The target was TRAF-interacting protein with FHA domain-containing protein B, from monotremes.

Target sequence: MEKSVTILQIYLHHPQQDSGIFRDIPQCLHHDDTNLLFGRGHDAHLKFRLPGISRQHMCLEPYLEKGNVSLGFCLKILSKNSKVWVNGFSLKYLQQVPLTDVSQIMFAGIQMVIHIEAAFPGKSLLATFISAAHL

Starting binder sequence: MSEEQRRLLREGKDLARRADEVSERYRRDNPANTDEPAYIAYLRELVSLLRRLKRVIKIYASRFKSPSMERLYRQVRAIYRMAKKELERLE

Here is the predicted structure of the unmutated complex.
Amino acid sequence: MEKSVTILQIYLHHPQQDSGIFRDIPQCLHHDDTNLLFGRGHDAHLKFRLPGISRQHMCLEPYLEKGNVSLGFCLKILSKNSKVWVNGFSLKYLQQVPLTDVSQIMFAGIQMVIHIEAAFPGKSLLATFISAAHL
Amino acid sequence: MSEEQRRLLREGKDLARRADEVSERYRRDNPANTDEPAYIAYLRELVSLLRRLKRVIKIYASRFKSPSMERLYRQVRAIYRMAKKELERLE
């Protein structure tokens, strides 16, 4: 019995995506609450066969925010020689950064925007329940 | 509103309130967030409450065809899975 759970909406854009070899870059992806490895290697969950992509390039990893009833994601950089920008900040090999509800990531000429659907910004779980039940 | 609907809402509100209280208590009692035994005890309580809450929400969403409760179910389930995974890592 399979359930599709969308926690992340991932939008990808390459300036040349409408022509040549770049047409196969997916424009929108839905991802659940598991690790997502980006890379050129066979073990990557999201594969890119483009210049400047490492076999294991970067990974999205979910985490529980300590002491809060909320889910976050962090981006961990696995590529030694390629720059990854998150919300305008350049990250180095093995650095990791928590994502916000909407994050912009730049890597290997790709523009990526990630929306986190499981965030409860500024709300308690009780308040969220009451709102969802229309009480 | 049917009696079943009222009962599910009361139970769901109670469970959601209790999950908030457990989290607030942990934060108040452990501001440095460095006491691993306290964190494990917190996770055990949270996992138990979230398991029950997600079940109540799923029943409600399915029975009364509520898209907003279906979305909440998915959000609570994701948090539950992560809390359970973290607890398993630490135990």
């Amino acid at each position: 019995m399979e359930k599709s759970v969308t926690i992340l909406q991932i939008y990808l854009h390459h300036p040349q995506q409408d022509s040549g070899i770049f047409r196969d870059i997916p424009q929108c992806l839905h991802h659940d609450d598991t690790n997502l490895l980006f890379g050129r290697g066979h073990d990557a969950h999201l594969k890119f066969r483009l210049p400047g992509i490492s076999r294991q390039h970067m990974c999205l990893e979910p985490y529980l925010e300590k002491g809060n009833v909320s889910l976050g994601f962090c981006l961990k950089i696995l590529s030694k020689n390629s720059k990854v920008w998150v919300n305008g900040f350049s990250l180095k090999y093995l650095q990791q950064v928590p994502l916000t509800d909407v994050s912009q990531i730049m890597f290997a000429g790709i523009q990526m925007v990630i929306h986190i659907e499981a965030a409860f910004p500024g709300k308690s779980l009780l308040a969220t329940f009451i709102s969802a039940a229309h009480l | 509103m049917s009696e079943e609907q009222r009962r599910l809402l009361r139970e769901g509100k109670d469970l959601a309130r209790r999950a908030d209280e457990v989290s607030e208590r942990y934060r108040r009692d452990n501001p440095a967030n460095t006491d691993e035994p306290a964190y494990i005890a917190y996770l055990r309580e949270l996992v138990s409450l979230l398991r029950r809450l997600k079940r109540v929400i799923k029943i409600y969403a399915s029975r009364f065809k509520s898209p907003s409760m279906e979305r909440l179910y998915r959000q609570v389930r994701a948090i539950y899975r992560m809390a359970k995974k973290e607890l398993e890592r630490l135990e």

All structures and binding effects here are computed predictions that only experiments could confirm.

## Step 1: position 85

Per the model, changing the binder's lysine 85 to arginine probably did not alter affinity. Neither side chain kept a stable contact with the target from this spot on helix 3, and both are positively charged. The starting design remained the reference.

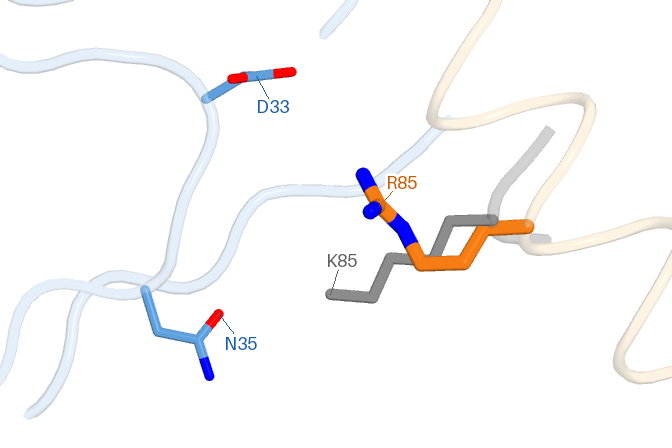
Lysine 85 to arginine near target Asp33 and Asn35, with the old side chain in gray, the new one in orange and target residues in blue. These views use one predicted model apiece and draw its polar contacts as dashes; the text goes by what most predictions agree on, which may be fewer bonds.

## Step 2: position 33

In terms of predicted binding, asparagine 33 to glycine was an improvement over the reference. In this binder loop, Asn33 had rested against target Lys66, whereas Gly33 hydrogen-bonded to it through the backbone. Glycine's flexibility may have let the loop adopt a shape suited to that bond. This variant became the reference.

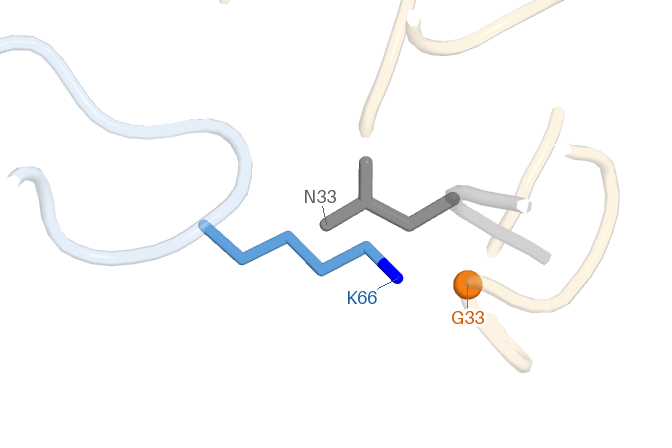
Asparagine 33 to glycine, with target Lys66.

## Step 3: position 46

For this binder, leucine 46 to alanine was predicted to hinder binding. Leu46, on helix 2, had only grazed target Leu64 and Val69, and alanine lost even that. The larger side chain may also have supported the binder's own helical packing. Leucine stayed.

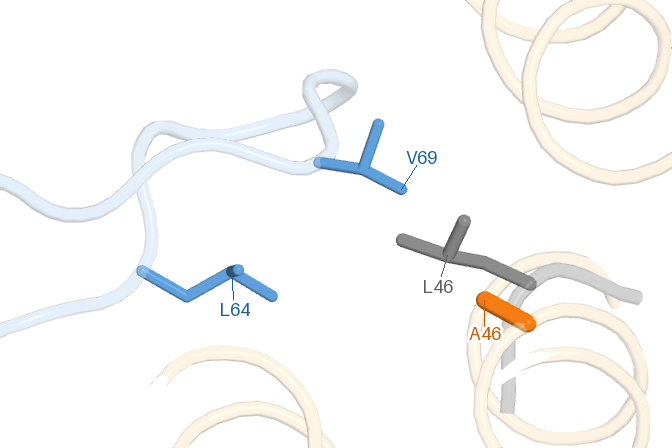
Leucine 46 to alanine, with target Leu64 and Val69.

## Step 4: position 75

Next to the reference, the glutamine 75 to lysine variant was predicted to bind better. On binder helix 3, Gln75 had lain against target Phe120, and Lys75 reached Ala119 as well. Lysine's long hydrocarbon stem plausibly suited this nonpolar patch. The edit joined Gly33 in the new reference.

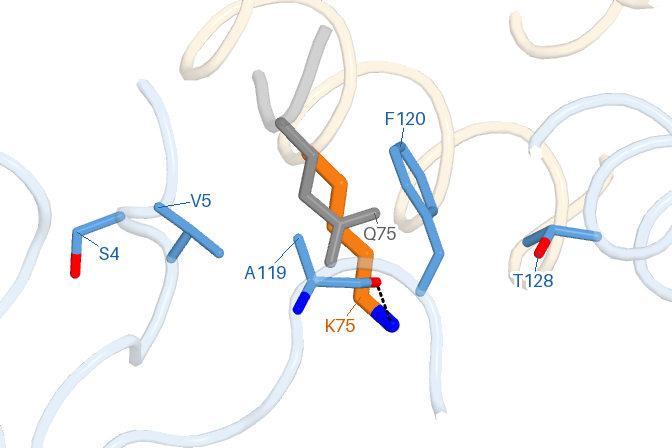
Glutamine 75 to lysine, with target residues including Ala119 and Phe120.

## Step 5: position 4

Glutamate 4 to valine in the binder weakened predicted binding. Neither residue engaged the target from the start of helix 1, and binder Lys13 even gained a contact with target Ile130, so the contacts did not explain the loss. Valine's lower helix propensity may have mattered. The edit was dropped.

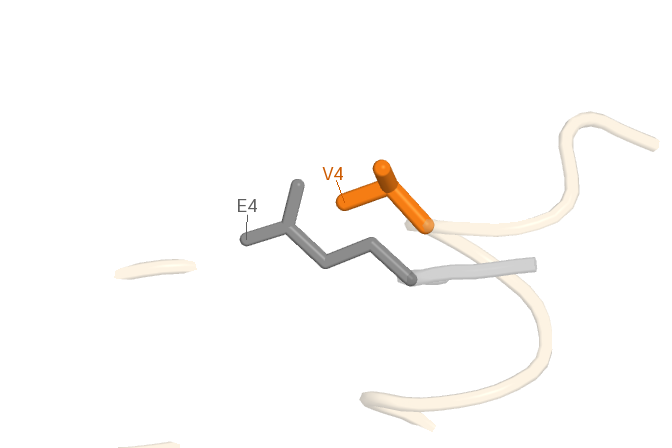
Glutamate 4 to valine, with no target residue close enough to draw.

## Step 6: positions 27 and 82

Per the model, arginine 27 to glutamine together with methionine 82 to tyrosine probably lowered affinity sharply. On binder helix 1, Gln27 kept arginine's hydrogen bonds to target Asn68 and the Gly67 backbone. On helix 3, Tyr82 kept methionine's contacts with target Pro62, Tyr63, Leu64 and Leu71, adding a hydrogen bond to the Leu64 backbone.

However, binder Ile79 lost target Val69 and Ser70, and binder Arg77 lost a salt bridge to target Glu2. The ring may have displaced helix 3, but the two edits' effects could not be separated. Neither was kept.

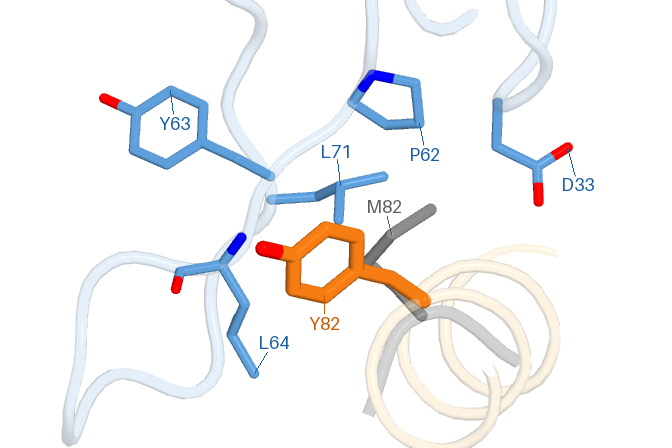
Methionine 82 to tyrosine, with target Asp33, Pro62, Tyr63, Leu64 and Leu71.

## Step 7: positions 75 and 82

In terms of predicted binding, lysine 75 to asparagine with methionine 82 to tyrosine was a setback from the reference. The shorter Asn75 still touched target Ala119 but lost Phe120. Tyr82 met the same target residues as methionine, while binder Ile79 again left target Val69 and Ser70, this time meeting Leu64. The repeated shift suggested that tyrosine disturbed the local fit, though either edit could have caused the decline. Both were discarded.

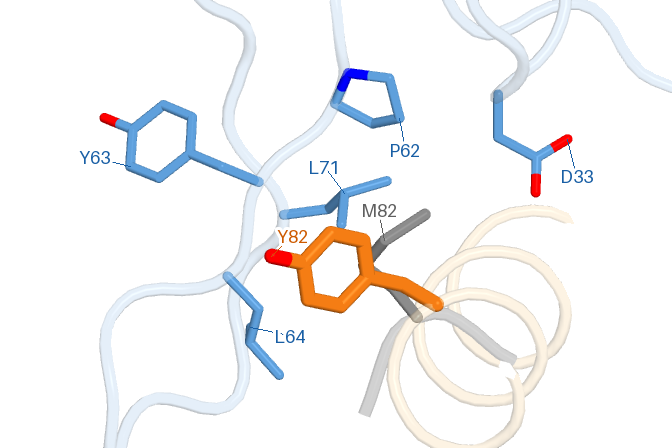
Methionine 82 to tyrosine, with target Asp33, Pro62, Tyr63, Leu64 and Leu71.

## Step 8: position 26

For this binder, tyrosine 26 to glutamine was expected to hinder binding. Both residues touched target Gly67 from helix 1, but the bond between binder Gly33 and target Lys66 disappeared. The aromatic ring may have helped hold the binder's loop in place. Tyrosine was retained.

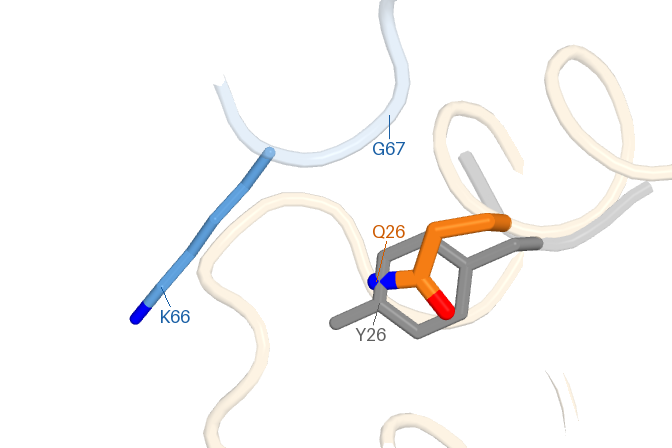
Tyrosine 26 to glutamine, with target Lys66 and Gly67.

## Step 9: position 82

Next to the reference, the methionine 82 to arginine variant bound about equally well in the model. Arg82 kept target Pro62 and Leu71, gave up Tyr63 and Leu64, and hydrogen-bonded to the target's Asp33 backbone. The new bond may have offset the lost packing. Methionine stayed in the reference.

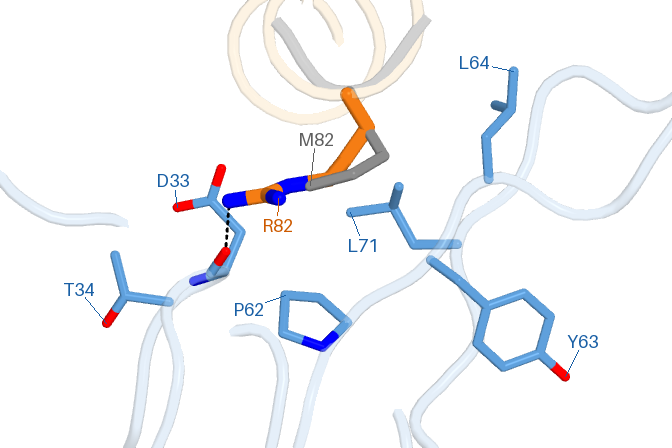
Methionine 82 to arginine, with target residues including Asp33, Pro62 and Leu71.

## Step 10: position 78

Alanine 78 to glycine in the binder weakened computed binding. Ala78 had sat against target Asp33, whereas glycine only brushed Asp33 and Leu71. Removing the methyl group probably cost both contact and stability in helix 3. The edit was not kept.

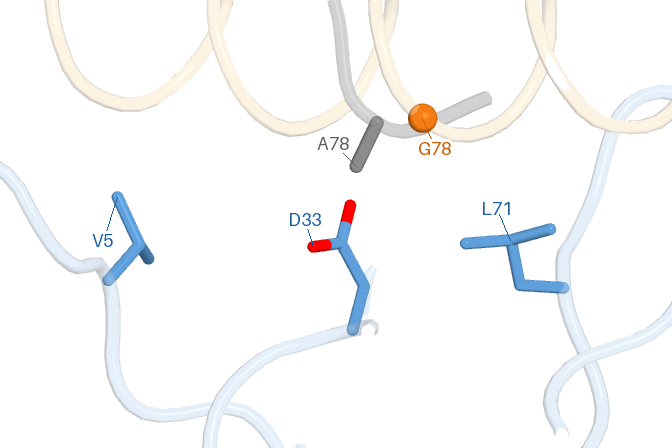
Alanine 78 to glycine, with target Val5, Asp33 and Leu71.

## Step 11: position 83

Per the model, alanine 83 to asparagine probably lowered affinity. On helix 3, Asn83 made fuller contact with target Leu64 than alanine had, and other contacts appeared, though binder Lys75 lost target Phe120. A polar amide may have been a poor partner for leucine, and asparagine also favors helices less than alanine does. The reference was unchanged.

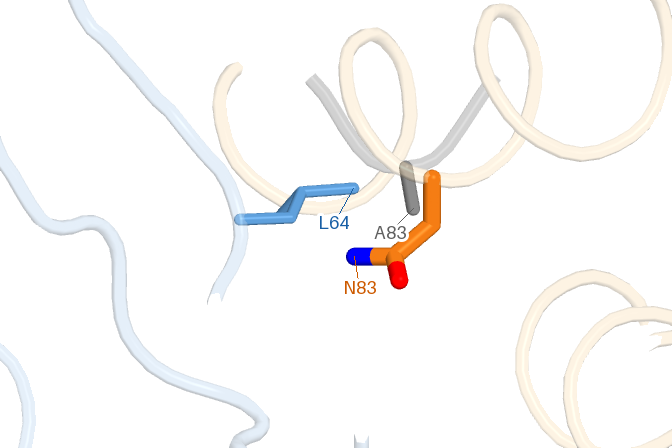
Alanine 83 to asparagine, with target Leu64.

## Step 12: positions 53 and 74

In terms of predicted binding, leucine 53 to arginine with arginine 74 to phenylalanine fell far behind the reference. The model could not place this variant reliably on the target, so its contacts were unknown. On binder helix 2, Leu53 had nestled against target Leu125 and Phe129. On helix 3, Arg74 had touched target Val5 and the like-charged Lys3. Putting a charge into the hydrophobic patch was a plausible cause, but that edit was not tested alone. Both were dropped.

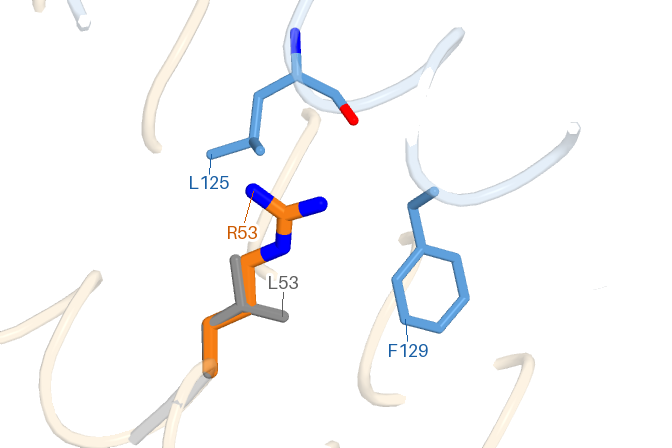
Leucine 53 to arginine, laid onto the earlier design's pose, with target Leu125 and Phe129.

## Step 13: position 53

For this binder, leucine 53 to phenylalanine was predicted to be roughly neutral for binding. Phe53 kept both target Leu125 and Phe129, although binder Arg17 lost target Leu126. The site apparently accepted a larger hydrophobic residue without benefiting from it. Leucine stayed.

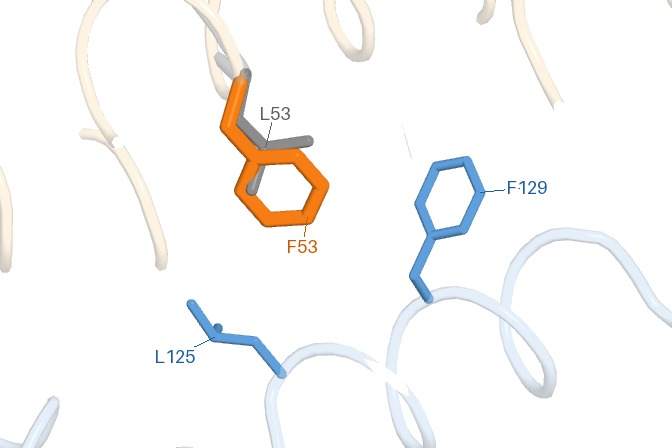
Leucine 53 to phenylalanine, with target Leu125 and Phe129.

## Step 14: positions 27 and 66

Next to the reference, the variant combining arginine 27 to methionine and serine 66 to glycine was predicted to bind far worse. Met27 still touched target Gly67 but, lacking a donor group, lost the hydrogen bonds to its backbone and to Asn68. In a binder loop, Gly66 lost serine's faint contact with target Ala132. The missing bonds or a looser loop could each have contributed. Neither edit was carried forward.

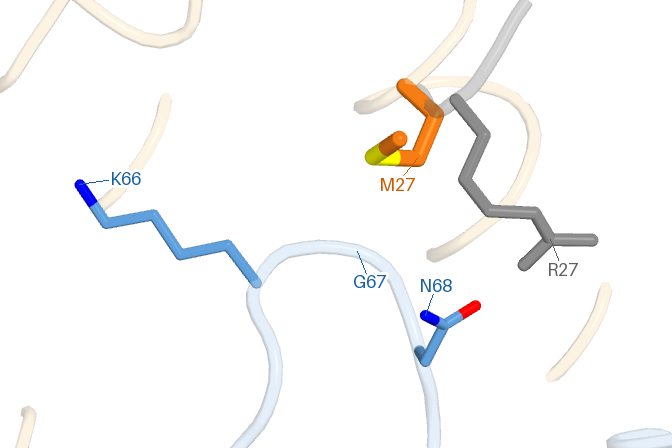
Arginine 27 to methionine, with target Lys66, Gly67 and Asn68.

## Step 15: positions 74 and 78

Arginine 74 to tryptophan plus alanine 78 to arginine in the binder weakened predicted binding. Trp74 removed the positive charge beside target Lys3, but lost the contacts with Lys3 and Val5 and only skimmed Glu2. Arg78 formed a salt bridge with target Asp33 and reached Leu71, while binder Met82 lost target Leu64. The better charge pairing apparently did not repay the lost packing, and the pair was discarded.

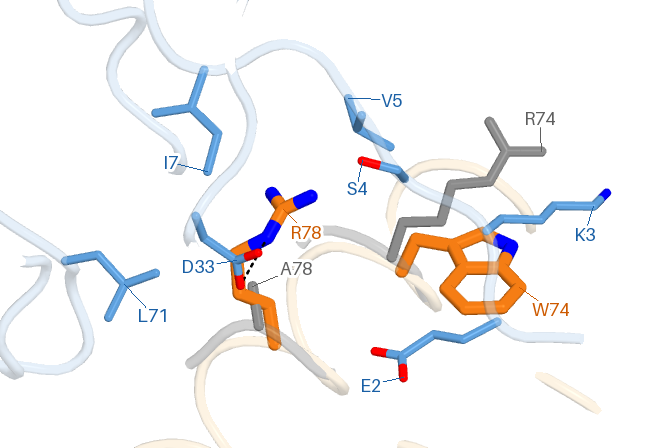
Alanine 78 to arginine and arginine 74 to tryptophan, with target residues including Glu2, Lys3, Val5, Asp33 and Leu71.

## Step 16: positions 42 and 68

Per the model, tyrosine 42 to isoleucine with serine 68 to tyrosine probably lowered affinity greatly. On binder helix 2, Ile42 lost tyrosine's contact with target Gly67. On helix 3, Tyr68 touched target Met1 and Ala132 but lacked serine's hydrogen bonds to His134 and the Ala132 backbone. Two separate parts of the interface lost interactions, so neither edit could be singled out. Both were dropped.

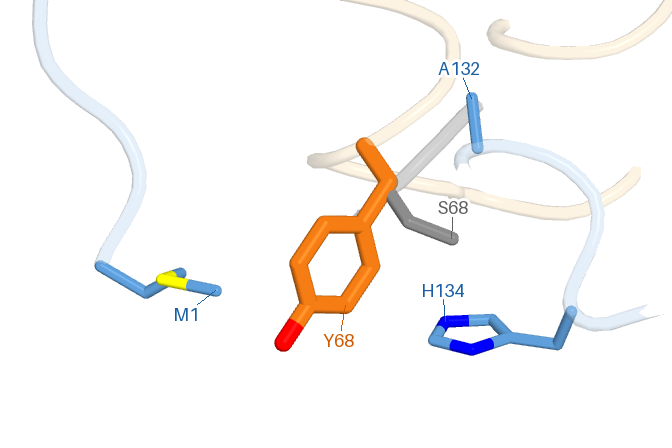
Serine 68 to tyrosine, with target Met1, Ala132 and His134.

## Step 17: position 82

In terms of predicted binding, methionine 82 to tryptophan was a large setback from the reference. Trp82 kept methionine's target neighbors and added a hydrogen bond to the target's Pro62 backbone. Yet binder Ile79 lost target Val69 and Ser70, as in both Tyr82 variants. Since arginine was tolerated, the site seemed to suit flexible chains better than bulky rings. Methionine was retained.

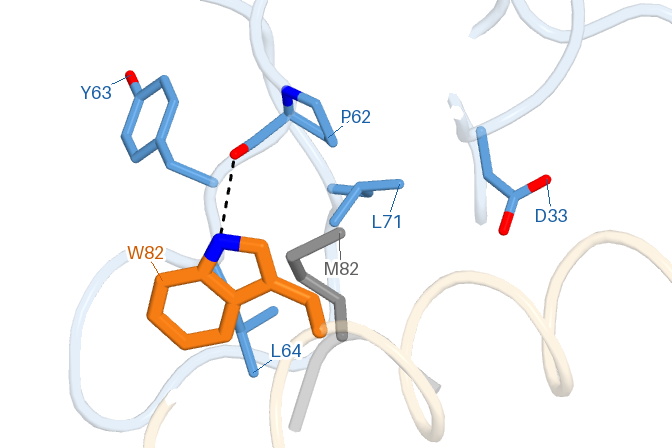
Methionine 82 to tryptophan, with target Asp33, Pro62, Tyr63, Leu64 and Leu71.

## Step 18: positions 22 and 57

For this binder, valine 22 to isoleucine with isoleucine 57 to leucine was predicted to help binding. Position 22, on helix 1, stayed clear of the target, and Leu57, on helix 2, touched target Phe129 as isoleucine had. Binder Leu72 gained target Thr128, while binder Lys75 and Ile79 lost target Phe120 and Ser70, respectively. These shifts did not clearly explain the gain, which may have come from subtler hydrophobic packing. Both edits entered the reference.

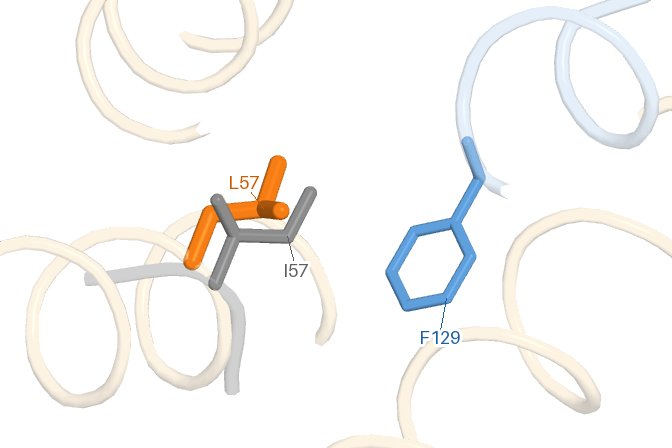
Isoleucine 57 to leucine, with target Phe129.

## The final design

The best design carried Ile22, Gly33, Leu57 and Lys75. It was predicted to bind far better than the start, with a confidently modelled interface.

Final binder sequence: MSEEQRRLLREGKDLARRADEISERYRRDNPAGTDEPAYIAYLRELVSLLRRLKRVLKIYASRFKSPSMERLYRKVRAIYRMAKKELERLE

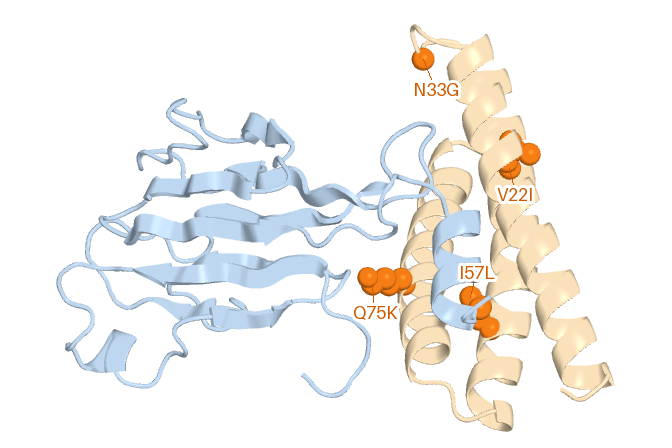
The final complex, with the target in pale blue, the binder in pale orange and side chains that differ from the start as orange spheres.

## What the predictions favored

The predictions favored hydrophobic cover for the target helix bearing Leu125, Leu126 and Phe129, supplied by binder Leu9, Ala16, Leu53, Leu57, Met69 and Leu72. Phenylalanine also fitted at 53. Binder Asp20 and Ser68 added hydrogen bonds at either end, to target Ser124 and Ala132. Of these positions, only 53, 57 and 68 were varied.

At the target's Lys66 to Asn68 loop, the favored binder residues were Gly33, the aromatic Tyr26 and Tyr42, and the hydrogen-bonding Arg27, although 27 and 42 were changed only in paired edits. Along binder helix 3, the model preferred lysine at 75 near target Ala119, alanine at 78 and 83, and a long, flexible chain at 82 against target Pro62 and Leu71.

The predictions argued against bulky rings at binder position 82, trimming Leu46 or Ala78, valine at 4 and, less certainly, a charge at 53. An added hydrogen bond or salt bridge was no guarantee of better predicted binding when neighboring contacts were lost.